# Nanobody swaps against an archaeal short-chain dehydrogenase

Target, a short-chain dehydrogenase from Archaea: MKDKVCIVTGSNSGIGNETALALSNLGAKVVMVVRNKERGEKALSEIIKKTGNHNAVLMICDLSSFNSIRR

Starting nanobody, numbered sequentially along the chain: QVQLQESGGGLVQAGGSLRLSCATSTHILSLKAVAWFRQAPGKEREFVAVLIPNFGVTDYANSVKNRFTISRDNAKNTVYLQMNSLKPEDTAVYYCAASNSNIVTPYRENYANWGQGTQVTVSS

This is the structural model for those sequences.
Amino acid sequence: MKDKVCIVTGSNSGIGNETALALSNLGAKVVMVVRNKERGEKALSEIIKKTGNHNAVLMICDLSSFNSIRR
Amino acid sequence: QVQLQESGGGLVQAGGSLRLSCATSTHILSLKAVAWFRQAPGKEREFVAVLIPNFGVTDYANSVKNRFTISRDNAKNTVYLQMNSLKPEDTAVYYCAASNSNIVTPYRENYANWGQGTQVTVSS
């Protein structure tokens, strides 16, 4: 999982939050995609606190499609 | 404080293509987000695209999705916006912006550093 980029939608909710936490613990680069900033900020803060993984990023957007860019 | 400089704007006919460049004064991987915004006359500055450099993740405004591509060249500290199938509605000043926040948004308030802008004009 280390160096893998994982995009987790709905990650400020129960199942989405648990997925983001699990992937963060495995050392993944996690992008949490949410619509609600306040709930998303709380979820991001908790994941960083619980895992020490400061590479997690919160992205606030509509449920639009996402793509990873390979070099 | 990061310095941003856009280039590559100009006049192009509808259906044409243009590539914008944003040179950054720091290594791109030190930035949490680099985005393009645009402002048409009489309108608010609106989100176009964002890149999360360390992750290679991108997002786009619906109006430009599948026509515009944001990319980067880390060795040149440059972010690009490839604009294809251009429409008169794409006419605007295009701005490059950067943020060091772990919270990436399509809102201009999230971005602390801005370039001076480059004009893109699409004629019909």
């Amino acid at each position: 999982m280390k160096d893998k980029v994982c995009i987790v939608t709905g990650s400020n909710s129960g199942i989405g939050n648990e997925t983001a936490l699990a992937l963060s613990n495995l050392g993944a680069k996690v992008v949490m995609v949410v619509r609600n900033k306040e709930r998303g900020e709380k979820a991001l803060s908790e994941i960083i606190k619980k895992t020490g993984n400061h590479n997690a990023v919160l992205m606030i957007c509509d449920l639009s499609s996402f793509n990873s860019i390979r070099r | 404080q990061v310095q941003l400089q856009e280039s590559g704007g100009g006049l192009v006919q509808a259906g044409g293509s243009l590539r914008l460049s944003c040179a950054t004064s720091t290594h791109i991987l030190s930035l949490k987000a680099v985005a393009w915004f645009r402002q048409a006359p009489g309108k608010e500055r609106e989100f176009v695209a964002v890149l999360i450099p360390n992750f290679g993740v991108t997002d786009y405004a619906n109006s430009v999705k599948n026509r515009f591509t944001i990319s980067r060249d880390n060795a040149k500290n440059t972010v690009y916006l490839q604009m294809n199938s251009l429409k008169p509605e794409d006419t605007a000043v295009y701005y490059c912006a950067a943020s060091n926040s772990n919270i990436v948004t399509p809102y201009r308030e999230n971005y602390a550093n801005w370039g001076q802008g480059t004009q893109v004009t699409v004629s019909s």

Every structure and outcome here is a computed prediction, not an experimental measurement.

## Leu51 to Glu, Phe55 to Leu

Would these swaps in the nanobody's CDR2 upgrade binding over the parent sequence (the best design so far, initially the starting one)?

Prediction: No, more of a wash. The parent has no reliable placement on the target, so its contacts are unknown. In the mutant, Leu55 rests against target Val5, Lys29 and Val57, a largely greasy patch, while Glu51 finds no consistent partner. Neither swap is kept.

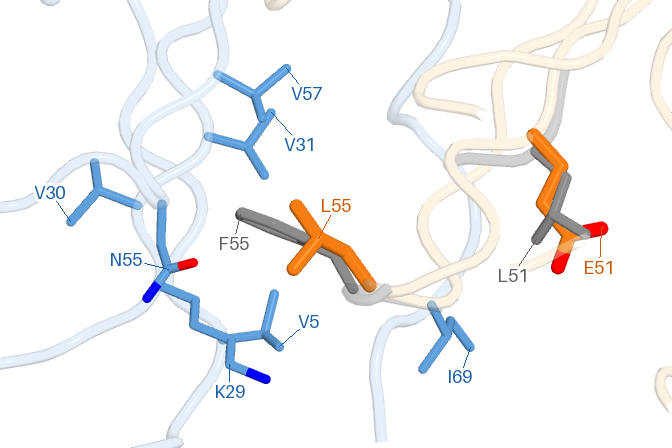
Phe55 to Leu and Leu51 to Glu near target Val5, Lys29 and Val57, with old side chains gray, new ones orange and target residues blue. Throughout, dashed lines are the polar contacts of just the one model drawn; the text goes by what most predictions agree on, which may be fewer bonds.

## Phe55 to Ser, Ile103 to Met, Thr105 to Trp

Should this combination of CDR2 and CDR3 swaps be avoided?

Prediction: Yes, binding drops. Serine removes a large hydrophobic ring, while tryptophan adds one elsewhere. Neither mutant nor parent docks convincingly, so no single swap can be blamed.

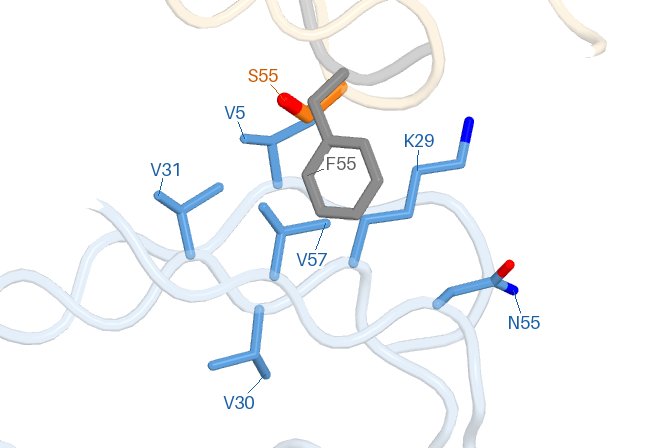
Phe55 to Ser near target Val5, Lys29 and Val57.

## Val104 to Trp, Pro106 to Phe

How would you describe the impact of these CDR3 swaps on binding?

Prediction: Negative, most likely. The aromatic rings add bulk, and losing proline may loosen the loop, but there are no dependable contacts to test either idea.

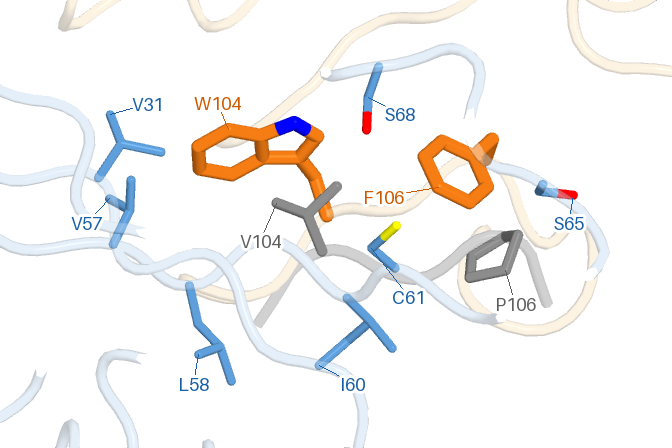
Val104 to Trp and Pro106 to Phe near target Val57, Leu58 and Ile60.

## Asp59 to Glu, Ile103 to Val

True or false: relative to the parent sequence, this pair would favor binding.

Prediction: False; binding would be about the same. The mutant does settle on the target, with Glu59 in CDR2 against target Met59 and Val103 in CDR3 against target Glu41 and Leu58. Both swaps preserve side-chain character, which may explain the tie. The parent stays.

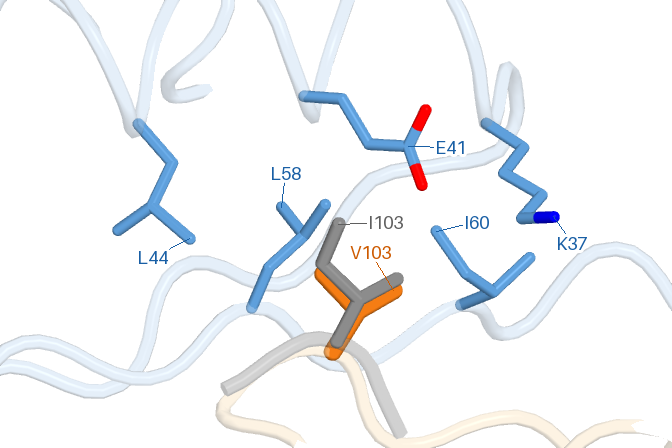
Ile103 to Val near target Glu41 and Leu58.

## Val104 to Ile

Is the Val104 to Ile mutant an improvement for binding?

Prediction: No, it's on par. This CDR3 position stays branched and hydrophobic, and the placement stays uncertain. The slight enlargement appears tolerated but is not kept.

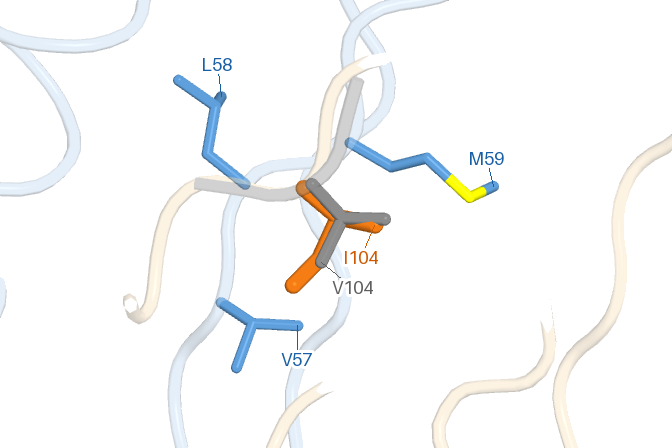
Val104 to Ile near target Val57, Leu58 and Met59.

## Val34 to Met, Asn54 to Gly, Val57 to Leu

Suppose someone made these swaps across CDR1 and CDR2. Would that be an upgrade for binding?

Prediction: No, a downgrade. Two hydrophobic side chains grow, and glycine adds flexibility. With no trustworthy complex, the cause remains open.

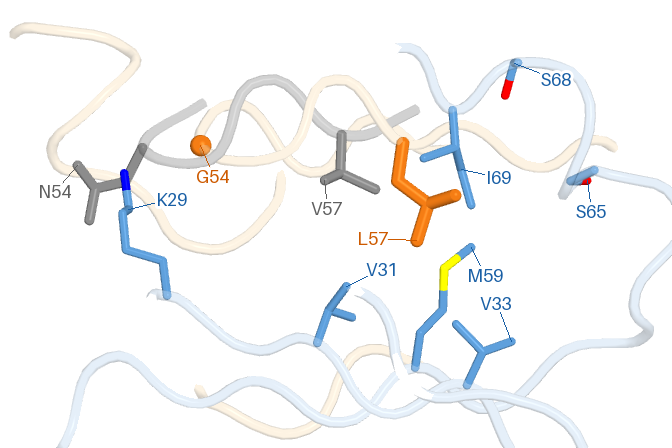
Val57 to Leu and Asn54 to Gly near target Lys29, Val31 and Met59.

## Ile52 to Tyr, Thr58 to Pro, Ile103 to Arg

Should this set of swaps be avoided?

Prediction: Yes, binding falls. Tyrosine adds bulk to CDR2, proline removes a backbone hydrogen-bond donor there, and arginine puts a charge in CDR3. Any could matter, but the docking is too uncertain to say.

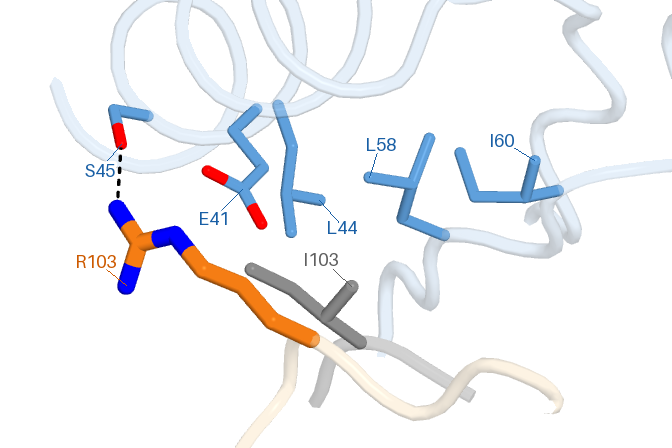
Ile103 to Arg near target Glu41, Leu44 and Leu58.

## Ile103 to Pro, Tyr107 to Arg

What impact would these CDR3 swaps have on binding?

Prediction: Negligible, most likely. Proline constrains the backbone and arginine replaces a ring with a charge, yet the mutant ties with the parent sequence. Both lack a settled position, so the tie reveals little, and the parent stays.

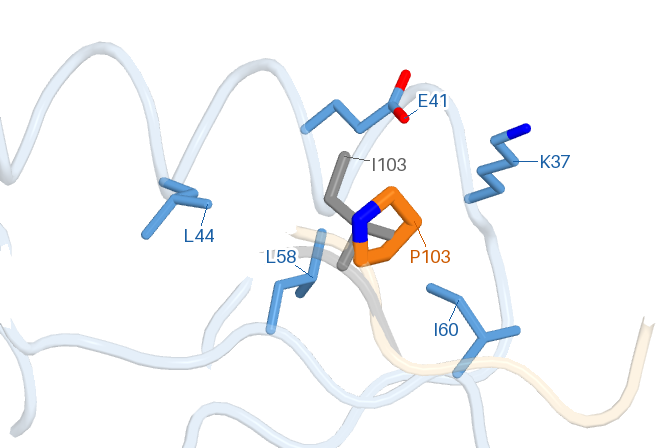
Ile103 to Pro near target Glu41, Leu58 and Ile60.

## Val57 to Leu

True or false: Val57 to Leu on its own would favor binding.

Prediction: False; it would disfavor binding. This CDR2 swap could therefore have contributed to the earlier loss alongside Met34 and Gly54. No contacts can be trusted, but leucine's extra length or different branching may fit poorly.

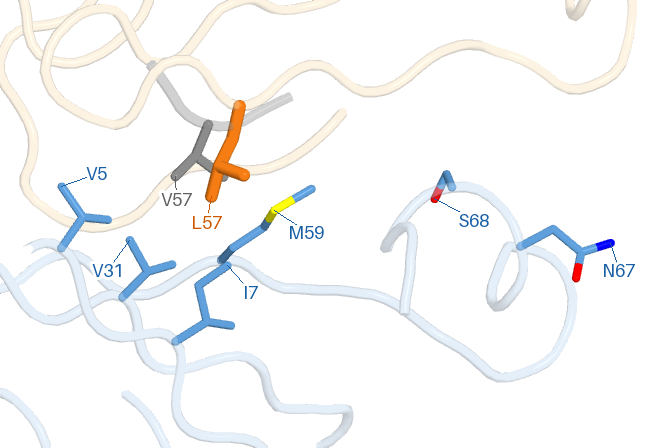
Val57 to Leu near target Ile7, Val31 and Met59.

## Phe55 to Lys

Does the Phe55 to Lys mutant improve on the parent sequence for binding?

Prediction: No, it's a step backward. A flexible, positively charged chain replaces the flat CDR2 ring. Losing that broad packing surface may be costly, though no reliable structure confirms it.

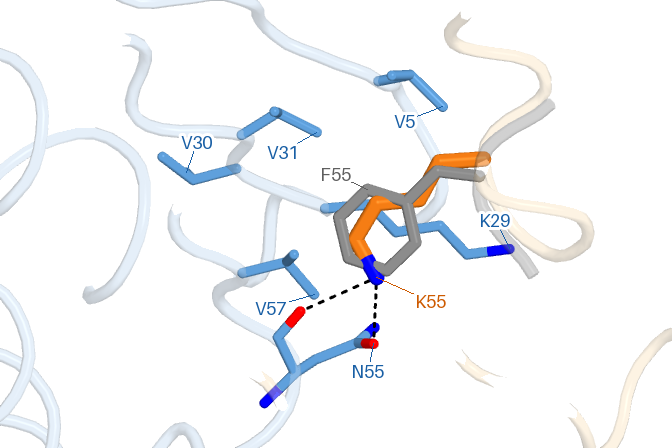
Phe55 to Lys near target Val5, Lys29 and Val57.

## Val57 to Trp

Suppose someone swapped nanobody Val57 to Trp. Would that upgrade binding?

Prediction: No, a downgrade. The placement is again unresolved. Since leucine also fares worse, this CDR2 position probably has little room for anything larger than valine.

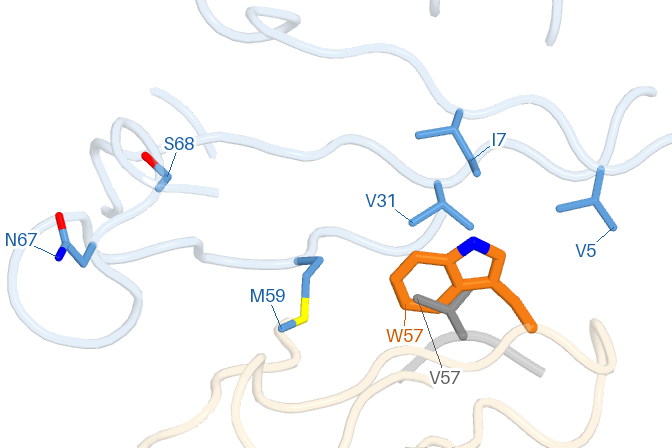
Val57 to Trp near target Ile7, Val31 and Met59.

## Asn54 to Glu

Should Asn54 to Glu be avoided?

Prediction: Not necessarily; it's neutral for binding. The added negative charge in CDR2 brings no identifiable interaction, as the mutant has no clear docking site. The parent keeps Asn54.

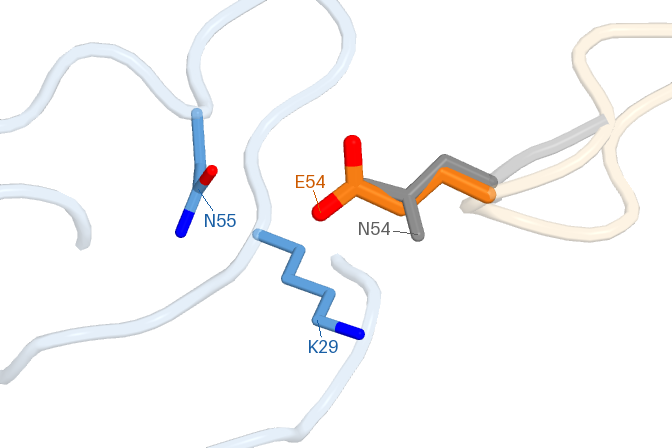
Asn54 to Glu near target Lys29 and Asn55.

## Ile52 to Leu, Asp59 to Glu, Pro106 to Asn

How would you describe the effect of this trio on binding?

Prediction: Negligible, most likely. In CDR2, Leu52 meets the hydrophobic target residues Val31 and Met59, and Glu59 again lies against target Met59. Asn106 in CDR3 makes no lasting contact. A more definite placement brings no predicted gain, so the parent stays.

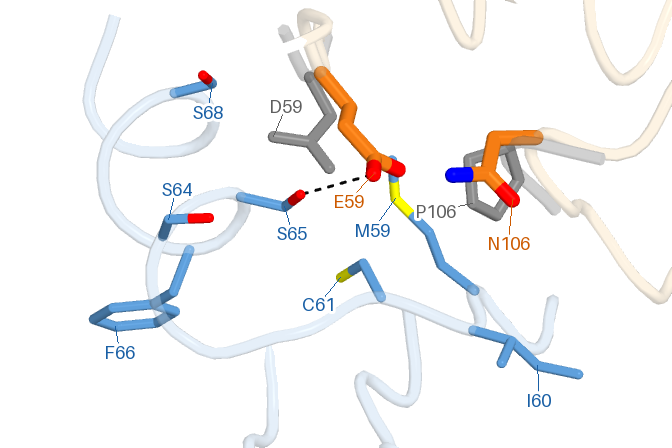
Asp59 to Glu and Pro106 to Asn near target Met59, Ile60 and Ser65.

## Val104 to Met, Pro106 to Leu

True or false: this CDR3 pair would favor binding.

Prediction: False; it would weaken binding. No credible complex explains why. As with the aromatic pair, enlarging both positions fails to help, though their separate effects are unknown.

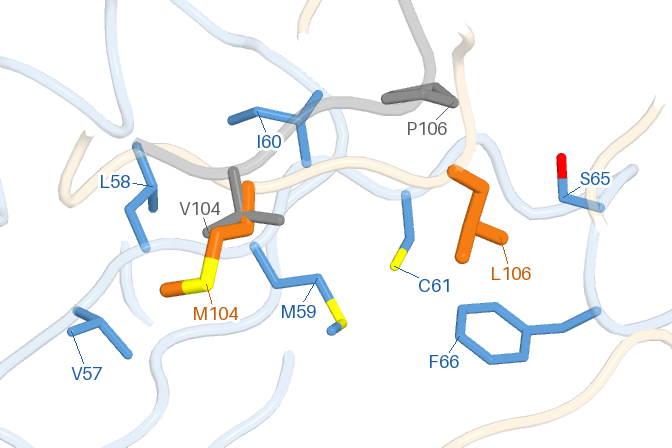
Val104 to Met and Pro106 to Leu near target Leu58, Met59 and Ile60.

## Phe55 to Asp, Val104 to Ile

Is this double mutant an improvement for binding?

Prediction: No, it's a step backward. Val104 to Ile was neutral alone, so suspicion falls on Asp55 in CDR2. The contacts are unresolved, but a short acid would plausibly suit the greasy patch reached by Leu55 poorly.

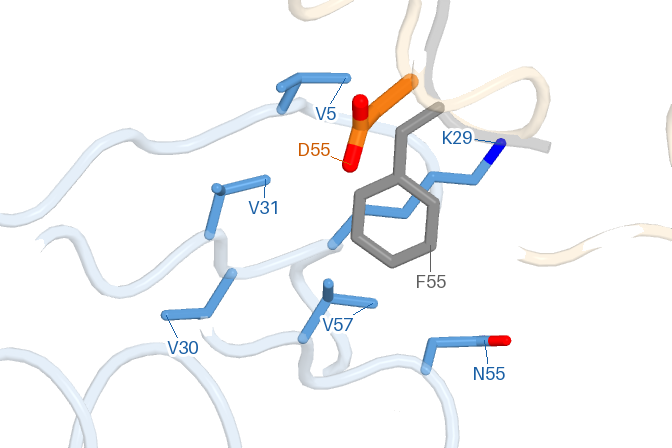
Phe55 to Asp near target Val5, Lys29 and Val57.

## Leu31 to Ile, Lys32 to Arg

Suppose someone made these CDR1 swaps. Would that be an upgrade for binding?

Prediction: Yes, an upgrade. Where the parent had no dependable placement, the mutant docks with Arg32 against target Val57. Arginine keeps lysine's charge but offers a broader, flatter tip for packing. Ile31 has no persistent target contact, though it could shape the loop, so the credit is shared. This mutant becomes the parent sequence.

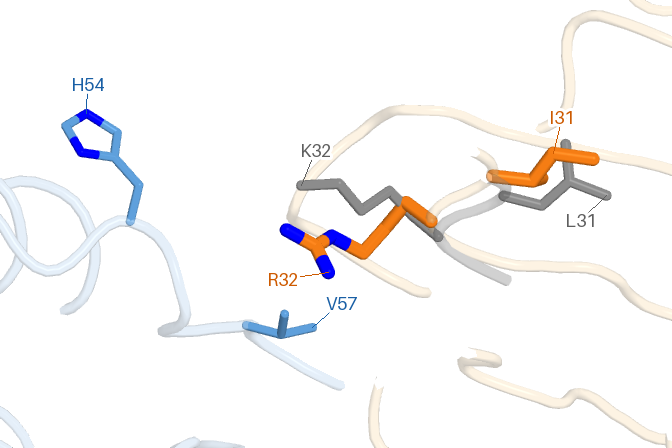
Lys32 to Arg and Leu31 to Ile near target His54 and Val57.

## Phe55 to Arg, Asp59 to Ser, Asn102 to Leu

Should these swaps in CDR2 and CDR3 be avoided?

Prediction: No, they boost binding greatly. In the parent, Phe55 lies against target Val5, Lys29, Val31, Asn55 and Val57. Arg55 keeps the packing with Lys29 and the valines, and hydrogen-bonds to the backbone of target Val30 and Asn55. Its long stem can cover a greasy surface while its tip donates hydrogen bonds. Lysine's predicted loss in the earlier parent suggests that positive charge alone is not enough.

Ser59 touches target Met59 as aspartate did, but without placing a charge beside it. Leu102 retains asparagine's backbone hydrogen bond with target Leu58 and adds packing against target His54. The unchanged nanobody Ile52 also gains contact with target Val31. No swap is isolated here, and all three pass into the new parent sequence.

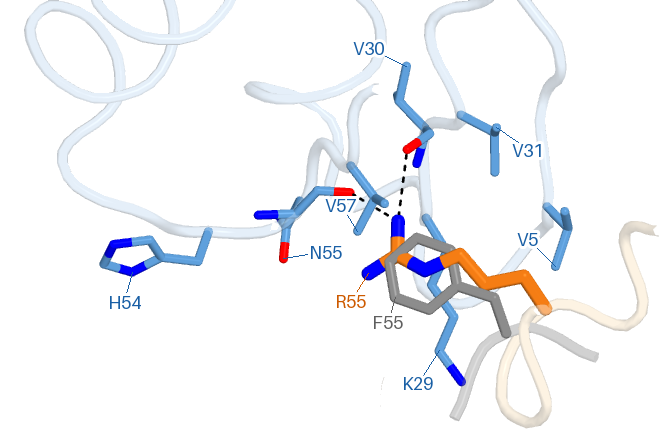
Phe55 to Arg near target Val5, Lys29, Val30, Val31, Asn55 and Val57.

## Thr58 to Ser, Val104 to Asn

How would you describe the impact of this pair on binding?

Prediction: Strongly negative, most likely. In the parent, Thr58 in CDR2 makes a backbone-to-backbone hydrogen bond with target Arg70. Val104 in CDR3 bonds likewise with target Leu58 and Ile60 and presses against target Met59. The mutant loses its reliable placement altogether.

Threonine and valine branch close to the backbone and favor extended strands, so replacing them may undermine this pairing. Asparagine is also a poor match for methionine. Either swap could be responsible, and neither is kept.

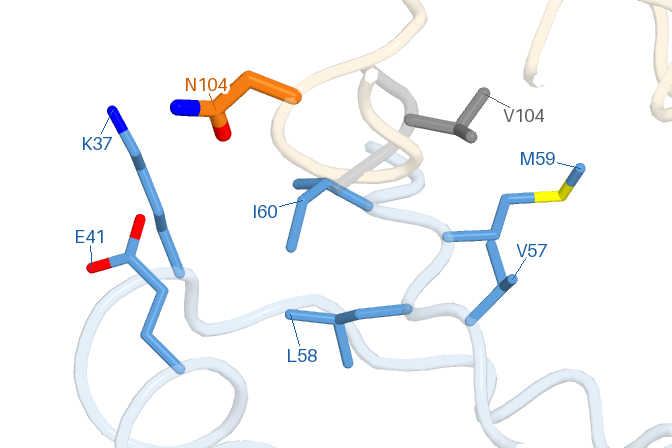
Val104 to Asn, with the mutant overlaid on the parent's pose, near target Leu58, Met59 and Ile60.

## Tyr107 to Asp

True or false: relative to the parent sequence, Tyr107 to Asp would favor binding.

Prediction: True. Tyr107 in CDR3 only grazes target Ile60, while Asp107 just brushes target Lys37. Attraction between the acid and lysine is possible, but such faint contacts do not really explain the gain. The swap is kept.

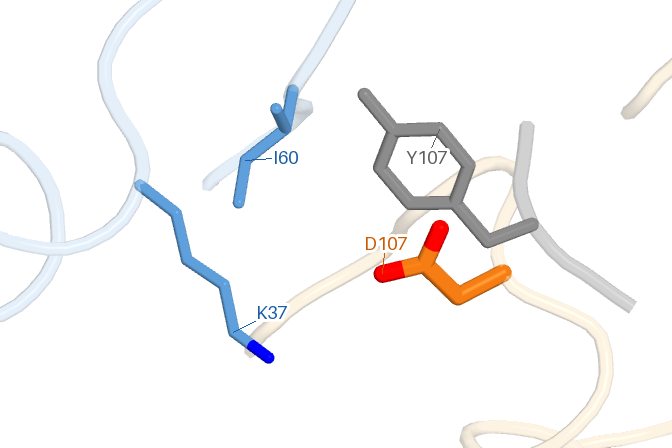
Tyr107 to Asp near target Lys37 and Ile60.

## What the target wants from a binder

The best design overall carries Leu31 to Ile, Lys32 to Arg, Phe55 to Arg, Asp59 to Ser, Asn102 to Leu and Tyr107 to Asp. It is predicted to bind far better than the start, with moderate confidence in its interface.

Final nanobody: QVQLQESGGGLVQAGGSLRLSCATSTHILSIRAVAWFRQAPGKEREFVAVLIPNRGVTSYANSVKNRFTISRDNAKNTVYLQMNSLKPEDTAVYYCAASNSLIVTPDRENYANWGQGTQVTVSS

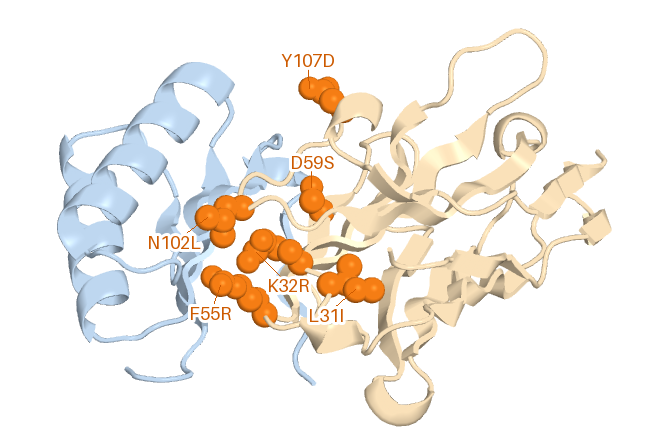
The whole final complex, with the target pale blue, the nanobody pale orange and side chains that differ from the start as orange spheres.

The predictions favor a CDR3 that pairs with the edge of a target strand. Nanobody Leu102 and Val104 form backbone hydrogen bonds with target Leu58, and Val104 also with target Ile60. Position 104 appears to suit a compact, branched hydrophobic residue against target Met59. Around it, Leu102 meets target His54, Ile103 meets target Glu41 and Leu58, and Thr105 meets target Ile60. Aspartate is favored over tyrosine at peripheral position 107.

They also favor a CDR2 that covers the target's hydrophobic strand face. Nanobody Ile52 and Val57 sit against target Val31 and Met59, with Val57 also reaching target Ile7, and small, neutral Ser59 adjoins target Met59. At position 55, the best design uses arginine to combine packing with hydrogen bonds to the target backbone. Beyond these loops, Arg32 in CDR1 leans on target Val57, and framework Lys65 bonds to the backbone of target Ser64.

The predictions disfavor larger residues at nanobody position 57, lysine and probably aspartate at 55, enlarging 104 and 106 together, and especially Ser58 combined with Asn104. All but the last of these warnings come from designs with uncertain placement, so their structural explanations remain tentative.